Researcher: A loop arginine on our target, a CYTH domain-containing protein, meets both charged and nonpolar side chains of a 77-residue minibinder.

The target is: MSQEIEIEVKSLVTEQAFHHLIQKVNYSVEHAVTQKNHYFETADFILKSKRSALRIREKEGNYTLTLKEPNNKPEQEGLLETHQMLSLNEAEHAINTGELPSGEVCEQLMQLGVNVDSLTYLGTLTTSRIEGEYENGILCFDKSTYLDQVDYEVEFEGSTLSHAQSVIENLLTSANLSQAPTPNKVERFFDRKQQLSS

The starting binder is: SRRFSKESRIELAYIQMLFDLSDSFFQEIVRKIREAADKHPDRSVDDFAEAFVEIYENGAFSSGAQLLQAFIEKYLQ

This is the structural model for those sequences.
Amino acid sequence: MSQEIEIEVKSLVTEQAFHHLIQKVNYSVEHAVTQKNHYFETADFILKSKRSALRIREKEGNYTLTLKEPNNKPEQEGLLETHQMLSLNEAEHAINTGELPSGEVCEQLMQLGVNVDSLTYLGTLTTSRIEGEYENGILCFDKSTYLDQVDYEVEFEGSTLSHAQSVIENLLTSANLSQAPTPNKVERFFDRKQQLSS
Amino acid sequence: SRRFSKESRIELAYIQMLFDLSDSFFQEIVRKIREAADKHPDRSVDDFAEAFVEIYENGAFSSGAQLLQAFIEKYLQ
Repeated sequence: MSQEIEIEVKSLVTEQAFHHLIQKVNYSVEHAVTQKNHYFETADFILKSKRSALRIREKEGNYTLTLKEPNNKPEQEGLLETHQMLSLNEAEHAINTGELPSGEVCEQLMQLGVNVDSLTYLGTLTTSRIEGEYENGILCFDKSTYLDQVDYEVEFEGSTLSHAQSVIENLLTSANLSQAPTPNKVERFFDRKQQLSS
Repeated sequence: SRRFSKESRIELAYIQMLFDLSDSFFQEIVRKIREAADKHPDRSVDDFAEAFVEIYENGAFSSGAQLLQAFIEKYLQ
């Protein structure tokens, strides 16, 4: 069975360009969907040193604890993701205290060699996303708020490299922009967190 | 079969995390790395995984799509 390839291209943009492009494509801000990512780490960033990440995602009333780590098994390339659904009370307790509920994620953290008692809540990245069909793909506008930062991002998902790249280049050129380096949201969060701790 | 070393698997998975790549797109990257190794029988899949990571480290890419395109242009043209 062949797989459909999902190819994402993206760029950080200015606030002015963000709103201009939303109006240009006739998307409605009323249809924005909010998602929160609550990040956890040790004071000395042990998860980052193990090329791993831990968060609780809050979206549409659901709370999911996720550990992402490199897959350690031969013949299995990519990330291993361990998910654990949380109740509201479990999620709030973890955010307020840094104490994770027992379960599959804590078991994987121990196997990874992380002292679970050393985990703390670092902060929340909140994203308001507007998305819709565009040029035979999906176009997304993300406003993200985290720590002392607000940033604006345009993303396009297409089926081929050349198509996806052409669509985002044409869109950005219409706003007098070229495509900008765009680390993923978690990387931007952690980079800023580390800057503020210096 | 052409298996990646543990080091190469860890490095490639980290790129998947950094660019937030879908599983399907990540598998496309893996396939292109194997294709490069097939075209260069004196080099291994680990050599091309390292080459892919070096392109990332030496560039300023906005997306995994630009990164893969740069790899294709260098090794699969």

Modeller: That is target R51, which faces I10, E11 and Y14 on the binder's first helix. Every structure and outcome here is computed, and none is measured in an assay. Each variant changes the binder and is compared with the reference, the best design so far.

Researcher: Does the I72A variant show enhanced affinity over the starting binder?

Modeller: Yes, predicted affinity is enhanced, and I72A is carried forward. In helix 4, isoleucine only grazes target L161, and alanine has no lasting contact. Binder S62 and S63 gain contacts with target K10 and E8, while contacts with target N72, I7 and Q179 are lost. The smaller side chain may let the binder settle differently.

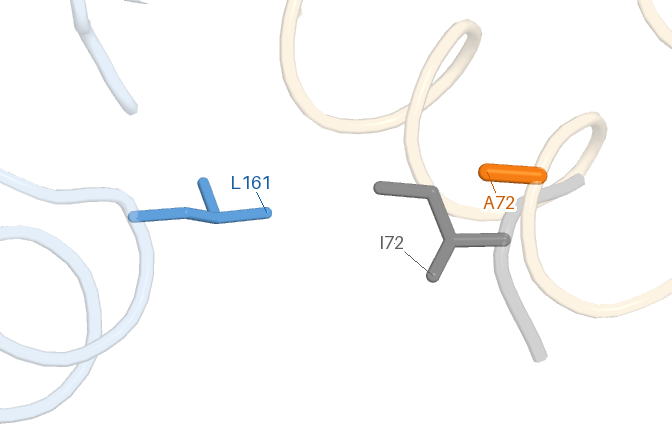
I72A is shown near target L161, with the old side chain gray, the new one orange and the target's residues blue. The close-ups each come from a single predicted structure, whose polar contacts are dashed; the description keeps to bonds found in a majority of the models.

Researcher: Suppose Y56P comes in. What happens to binding?

Modeller: Predicted binding decreases. This helix 3 tyrosine loses its hydrogen bond to target E187, and binder D20 loses a salt bridge with target K68. Proline lacks the hydroxyl and may also distort the helix.

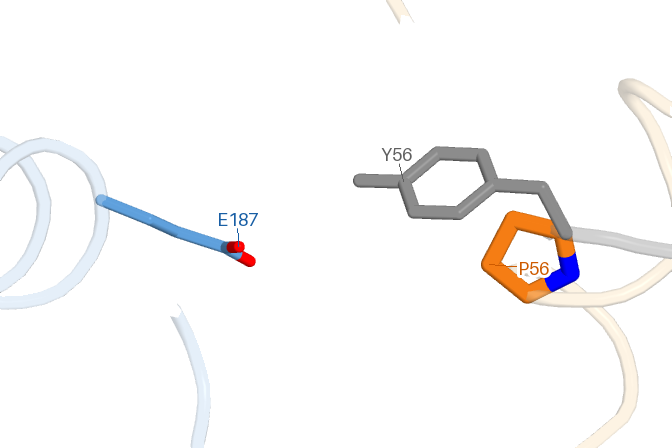
Y56P is shown with target E187.

Researcher: How would Q16Y, F26M and S63H change engagement with the target?

Modeller: They greatly weaken modelled engagement. In the reference, binder Q16 and S63 hydrogen-bond to the backbone of target L79 and E8, respectively, while binder F26 rests against target E77 and G78. The variant cannot be placed reliably, so the responsible change is unknown.

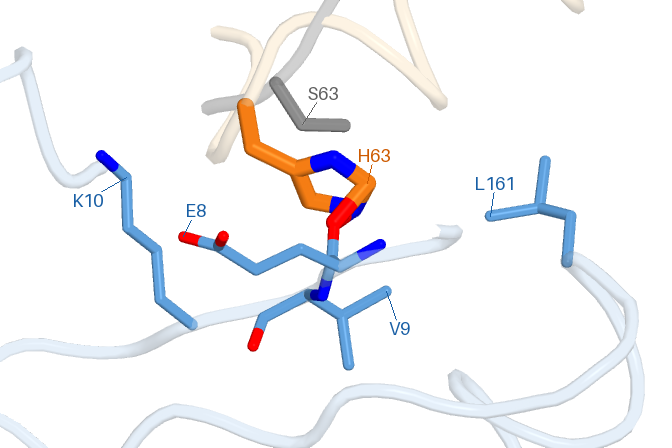
S63H is shown with target E8, V9, K10 and L161.

Researcher: What is the impact of Y14T on binding strength?

Modeller: Computed binding strength decreases. Threonine still lies against target R51 and even adds a hydrogen bond, but binder L18 and Y56 both lose target E187. The larger ring may help hold the surrounding interface in position.

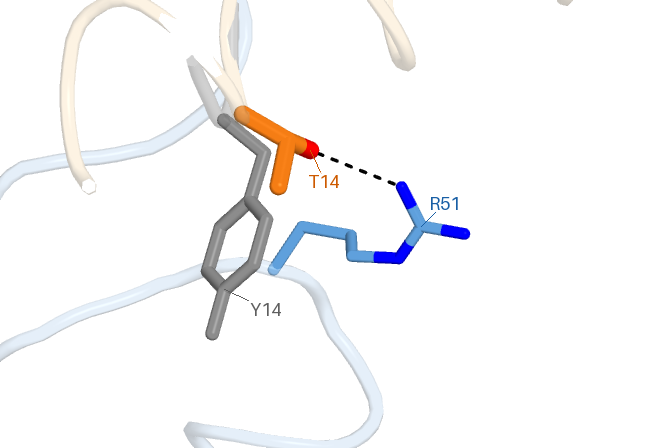
Y14T is shown with target R51.

Researcher: Does the variant with Q16I and L18Y show enhanced affinity?

Modeller: No, predicted affinity is sharply diminished. Both lie in helix 1, where Q16 bonds to target L79 and binder L18 contacts target N184 and E187. Isoleucine cannot make glutamine's side-chain hydrogen bond, and tyrosine might crowd its neighbours, but no trustworthy complex emerges to check either idea.

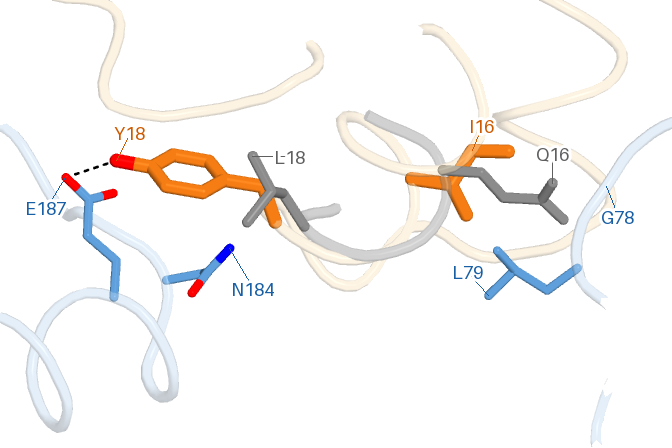
L18Y and Q16I are shown with target G78, L79, N184 and E187.

Researcher: What happens to binding with E11I, S24H and F25R?

Modeller: Predicted binding decreases steeply. Isoleucine gives up the salt bridge to target R51. In helix 2, position 24 goes from no stable contact to brushing target E4, and position 25 turns a glancing contact with target E6 into a hydrogen bond to its backbone. The lost charge pair is a plausible cause, though not isolated.

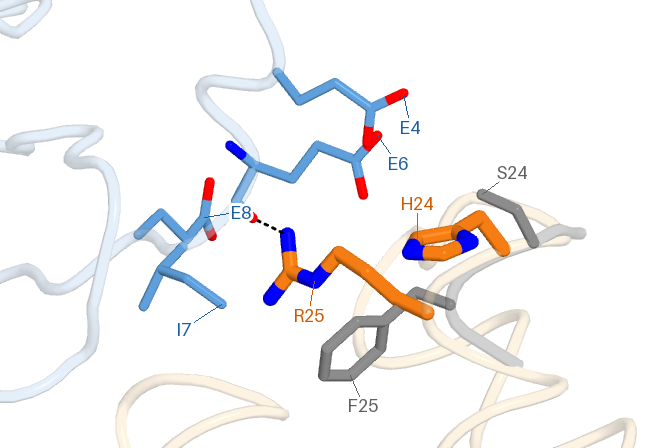
F25R and S24H are shown with target E4, E6, I7 and E8.

Researcher: How would R3T and F19H change engagement?

Modeller: They weaken it greatly in the prediction. Binder loop residue R3 loses its salt bridge with target E75, and in helix 1, histidine only skims target N184, where phenylalanine sits snugly. Either loss could matter.

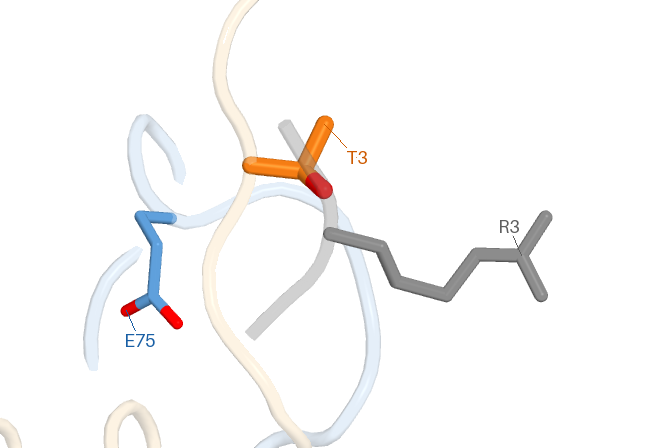
R3T is shown with target E75.

Researcher: What impact do I10Q and A60K have on binding strength?

Modeller: Predicted strength increases, and both join the reference. Glutamine keeps isoleucine's contact with target P70 but not with target R51, while the loop lysine touches target P181 less than alanine does. The contacts do not explain the gain.

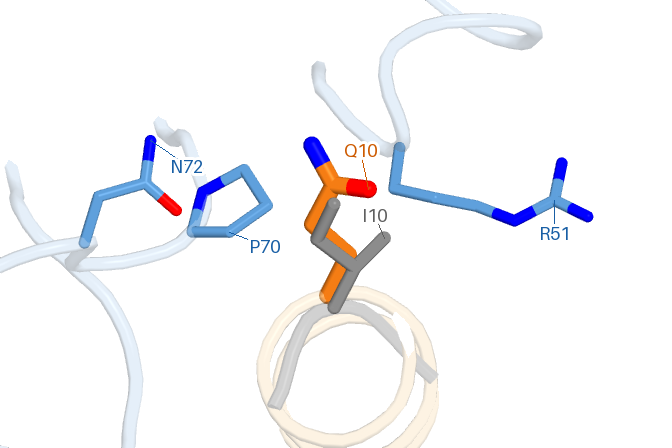
I10Q is shown with target R51, P70 and N72.

Researcher: Do R3Y and V30R enhance affinity over that reference?

Modeller: No, expected affinity is greatly diminished. Binder R3 now only brushes target P74, while V30, in helix 2, lies against target E77. Arginine might seem suited to that glutamate, but the variant has no dependable placement, leaving the cause open.

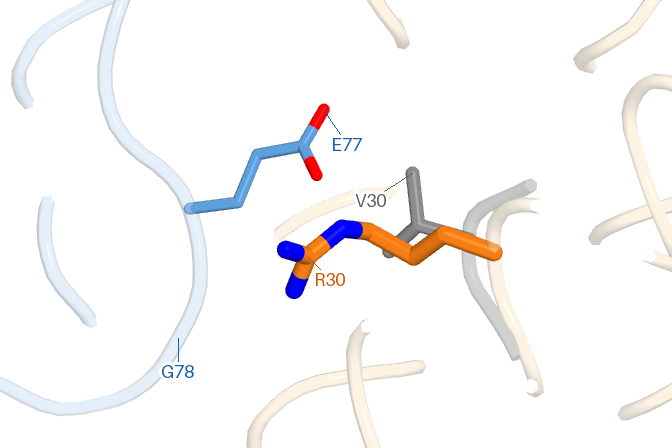
V30R is shown with target E77 and G78.

Researcher: Suppose M17Y, V45A and Q66H come in together. What happens?

Modeller: Predicted binding increases, and all three are carried forward. In helix 1, tyrosine retains methionine's contacts with target A53, K68 and L79, and trades target S52 for V186. Position 45, in helix 3, has no lasting contact either way. In helix 4, histidine preserves glutamine's contact with target L161 and hydrogen bond to target Q165. Binder Q10 and F25 also pick up target R51 and I7. The tyrosine ring may fill its largely nonpolar pocket better, but its contribution is not separated from the others.

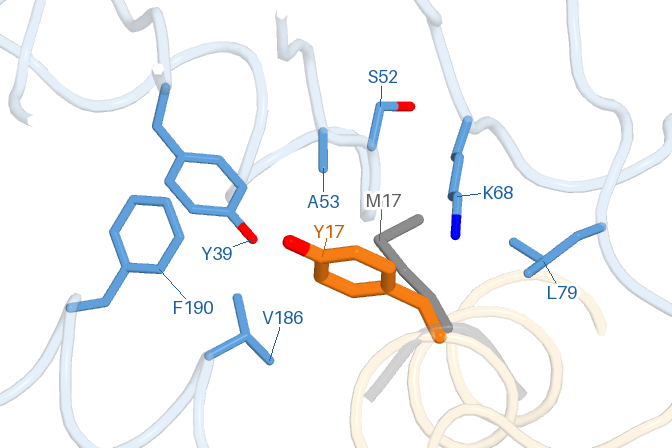
M17Y is shown with target residues including S52, A53, K68, L79 and V186.

Researcher: How would R9F, Y17R and S62N change engagement?

Modeller: They severely weaken modelled engagement, leaving no reliable arrangement. In the reference, helix 1 residue R9 leans on target E77, binder Y17 occupies its pocket, and binder S62 hydrogen-bonds with target K10 and T182. Arginine beside target K68 could be repelled, though any of the changes may contribute.

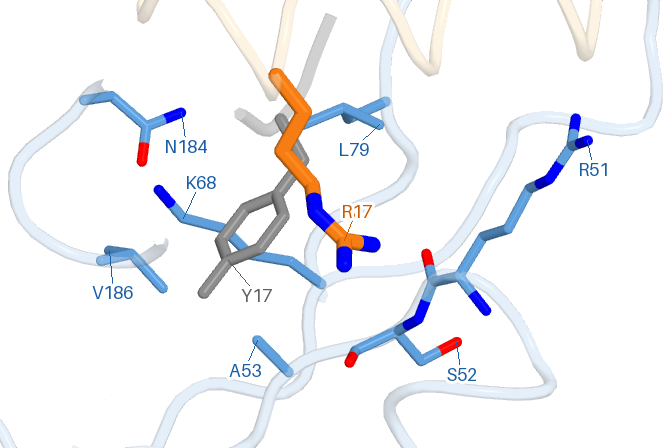
Y17R is shown with target residues including A53, K68, L79 and V186.

Researcher: What is the impact of E11S, Y14N and F61A?

Modeller: Computed binding strength falls a long way. Binder E11 and Y14 both hold target R51, while binder loop residue F61 grazes target T182. The new contacts are uncertain, but removing a charge and a ring together plausibly loosens the hold on that arginine.

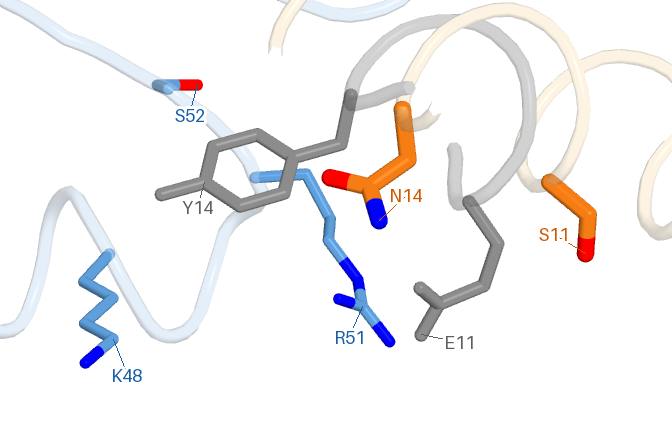
Y14N and E11S are shown with target K48, R51 and S52.

Researcher: Does the variant with Y14F and S63N show enhanced affinity?

Modeller: No, predicted affinity is much diminished. One change removes a hydroxyl from the ring against target R51, and the other enlarges a loop serine bonded to the backbone of target E8. Both look mild, but without a credible complex I cannot say which matters.

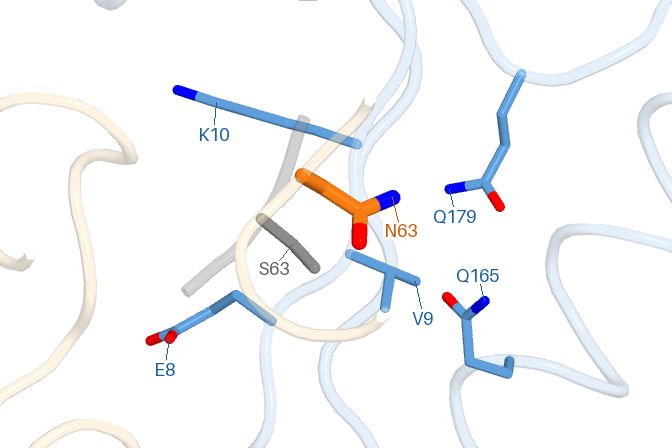
S63N is shown with target E8, V9, K10, Q165 and Q179.

Researcher: What happens to binding with F4Q alone?

Modeller: Predicted binding decreases sharply. This loop phenylalanine rests on target E77, whereas glutamine finds no stable partner. Binder R9 also loses that glutamate, although binder V30 gains it. The ring probably helps anchor the binder's N-terminal end.

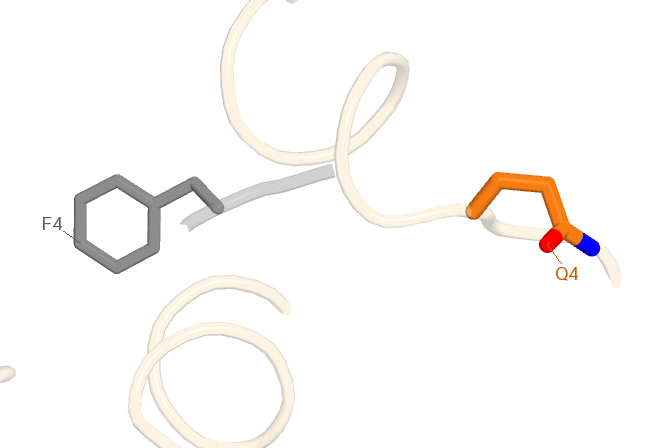
F4Q is shown with the old binder laid onto the new pose and no target residue close enough to draw.

Researcher: How would E11A, Y17W and Y56K change engagement?

Modeller: They greatly weaken predicted engagement. The changes remove the acid paired with target R51, enlarge the ring beside target V186, and replace the tyrosine bonded to target E187. The binder's placement becomes too uncertain to apportion blame.

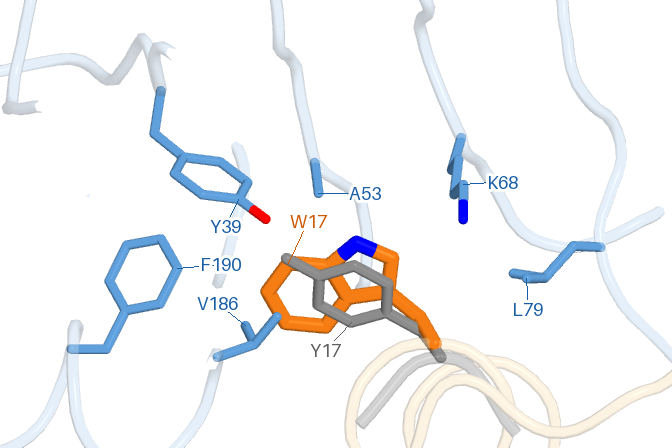
Y17W is shown with target Y39, A53, K68, L79, V186 and F190.

Researcher: What impact do F19V and R34Y have on binding strength?

Modeller: Expected strength decreases greatly. Binder F19 sits against target N184, and R34, in helix 2, forms a salt bridge with target E77. Valine offers less surface and tyrosine no positive charge, so both could hurt, but no convincing structure shows their contacts.

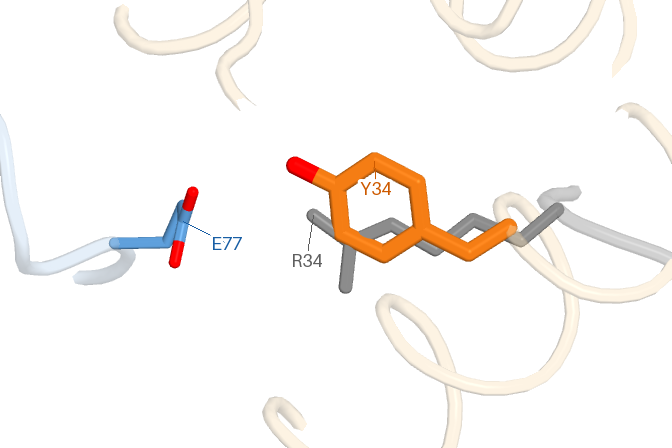
R34Y is shown with target E77.

Researcher: Which design is best overall?

Modeller: The one carrying I10Q, M17Y, V45A, A60K, Q66H and I72A. It is predicted to bind far better than the start, with a confidently modelled interface.

Its sequence is: SRRFSKESRQELAYIQYLFDLSDSFFQEIVRKIREAADKHPDRSADDFAEAFVEIYENGKFSSGAHLLQAFAEKYLQ

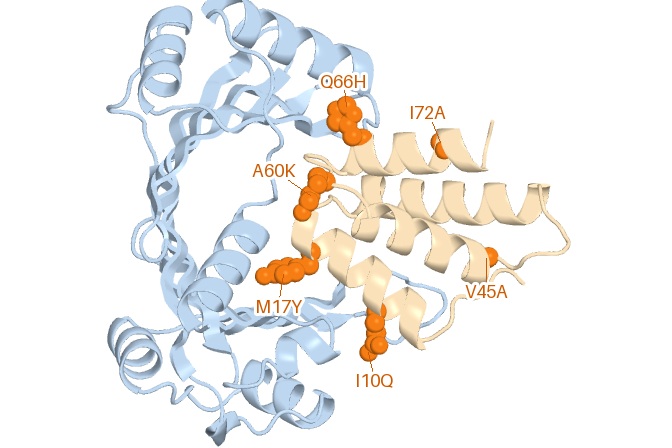
The final complex is shown with the target pale blue, the binder pale orange and side chains that differ from the start as orange spheres.

Researcher: What does this target want from a binder?

Modeller: The predictions favor a first helix that meets target R51 with an acid at position 11 and tyrosine at 14, bonds to the backbone of target L79 through glutamine at 16, and sets tyrosine at 17 among target A53, K68, L79 and V186. Around target E77, they favor an aromatic ring at binder position 4 and a positive charge at 34. Binder Y56, S62, S63 and H66 supply hydrogen bonds, and a small side chain suits position 72.

Single changes support the preferences at binder positions 4, 14, 56 and 72, while the rest are inferred from contacts and grouped changes. The predictions argue against removing the rings at 4 and 14 or putting proline at 56 and, less certainly, against breaking the salt bridges, enlarging the serines at 62 and 63, or placing arginine or tryptophan at 17.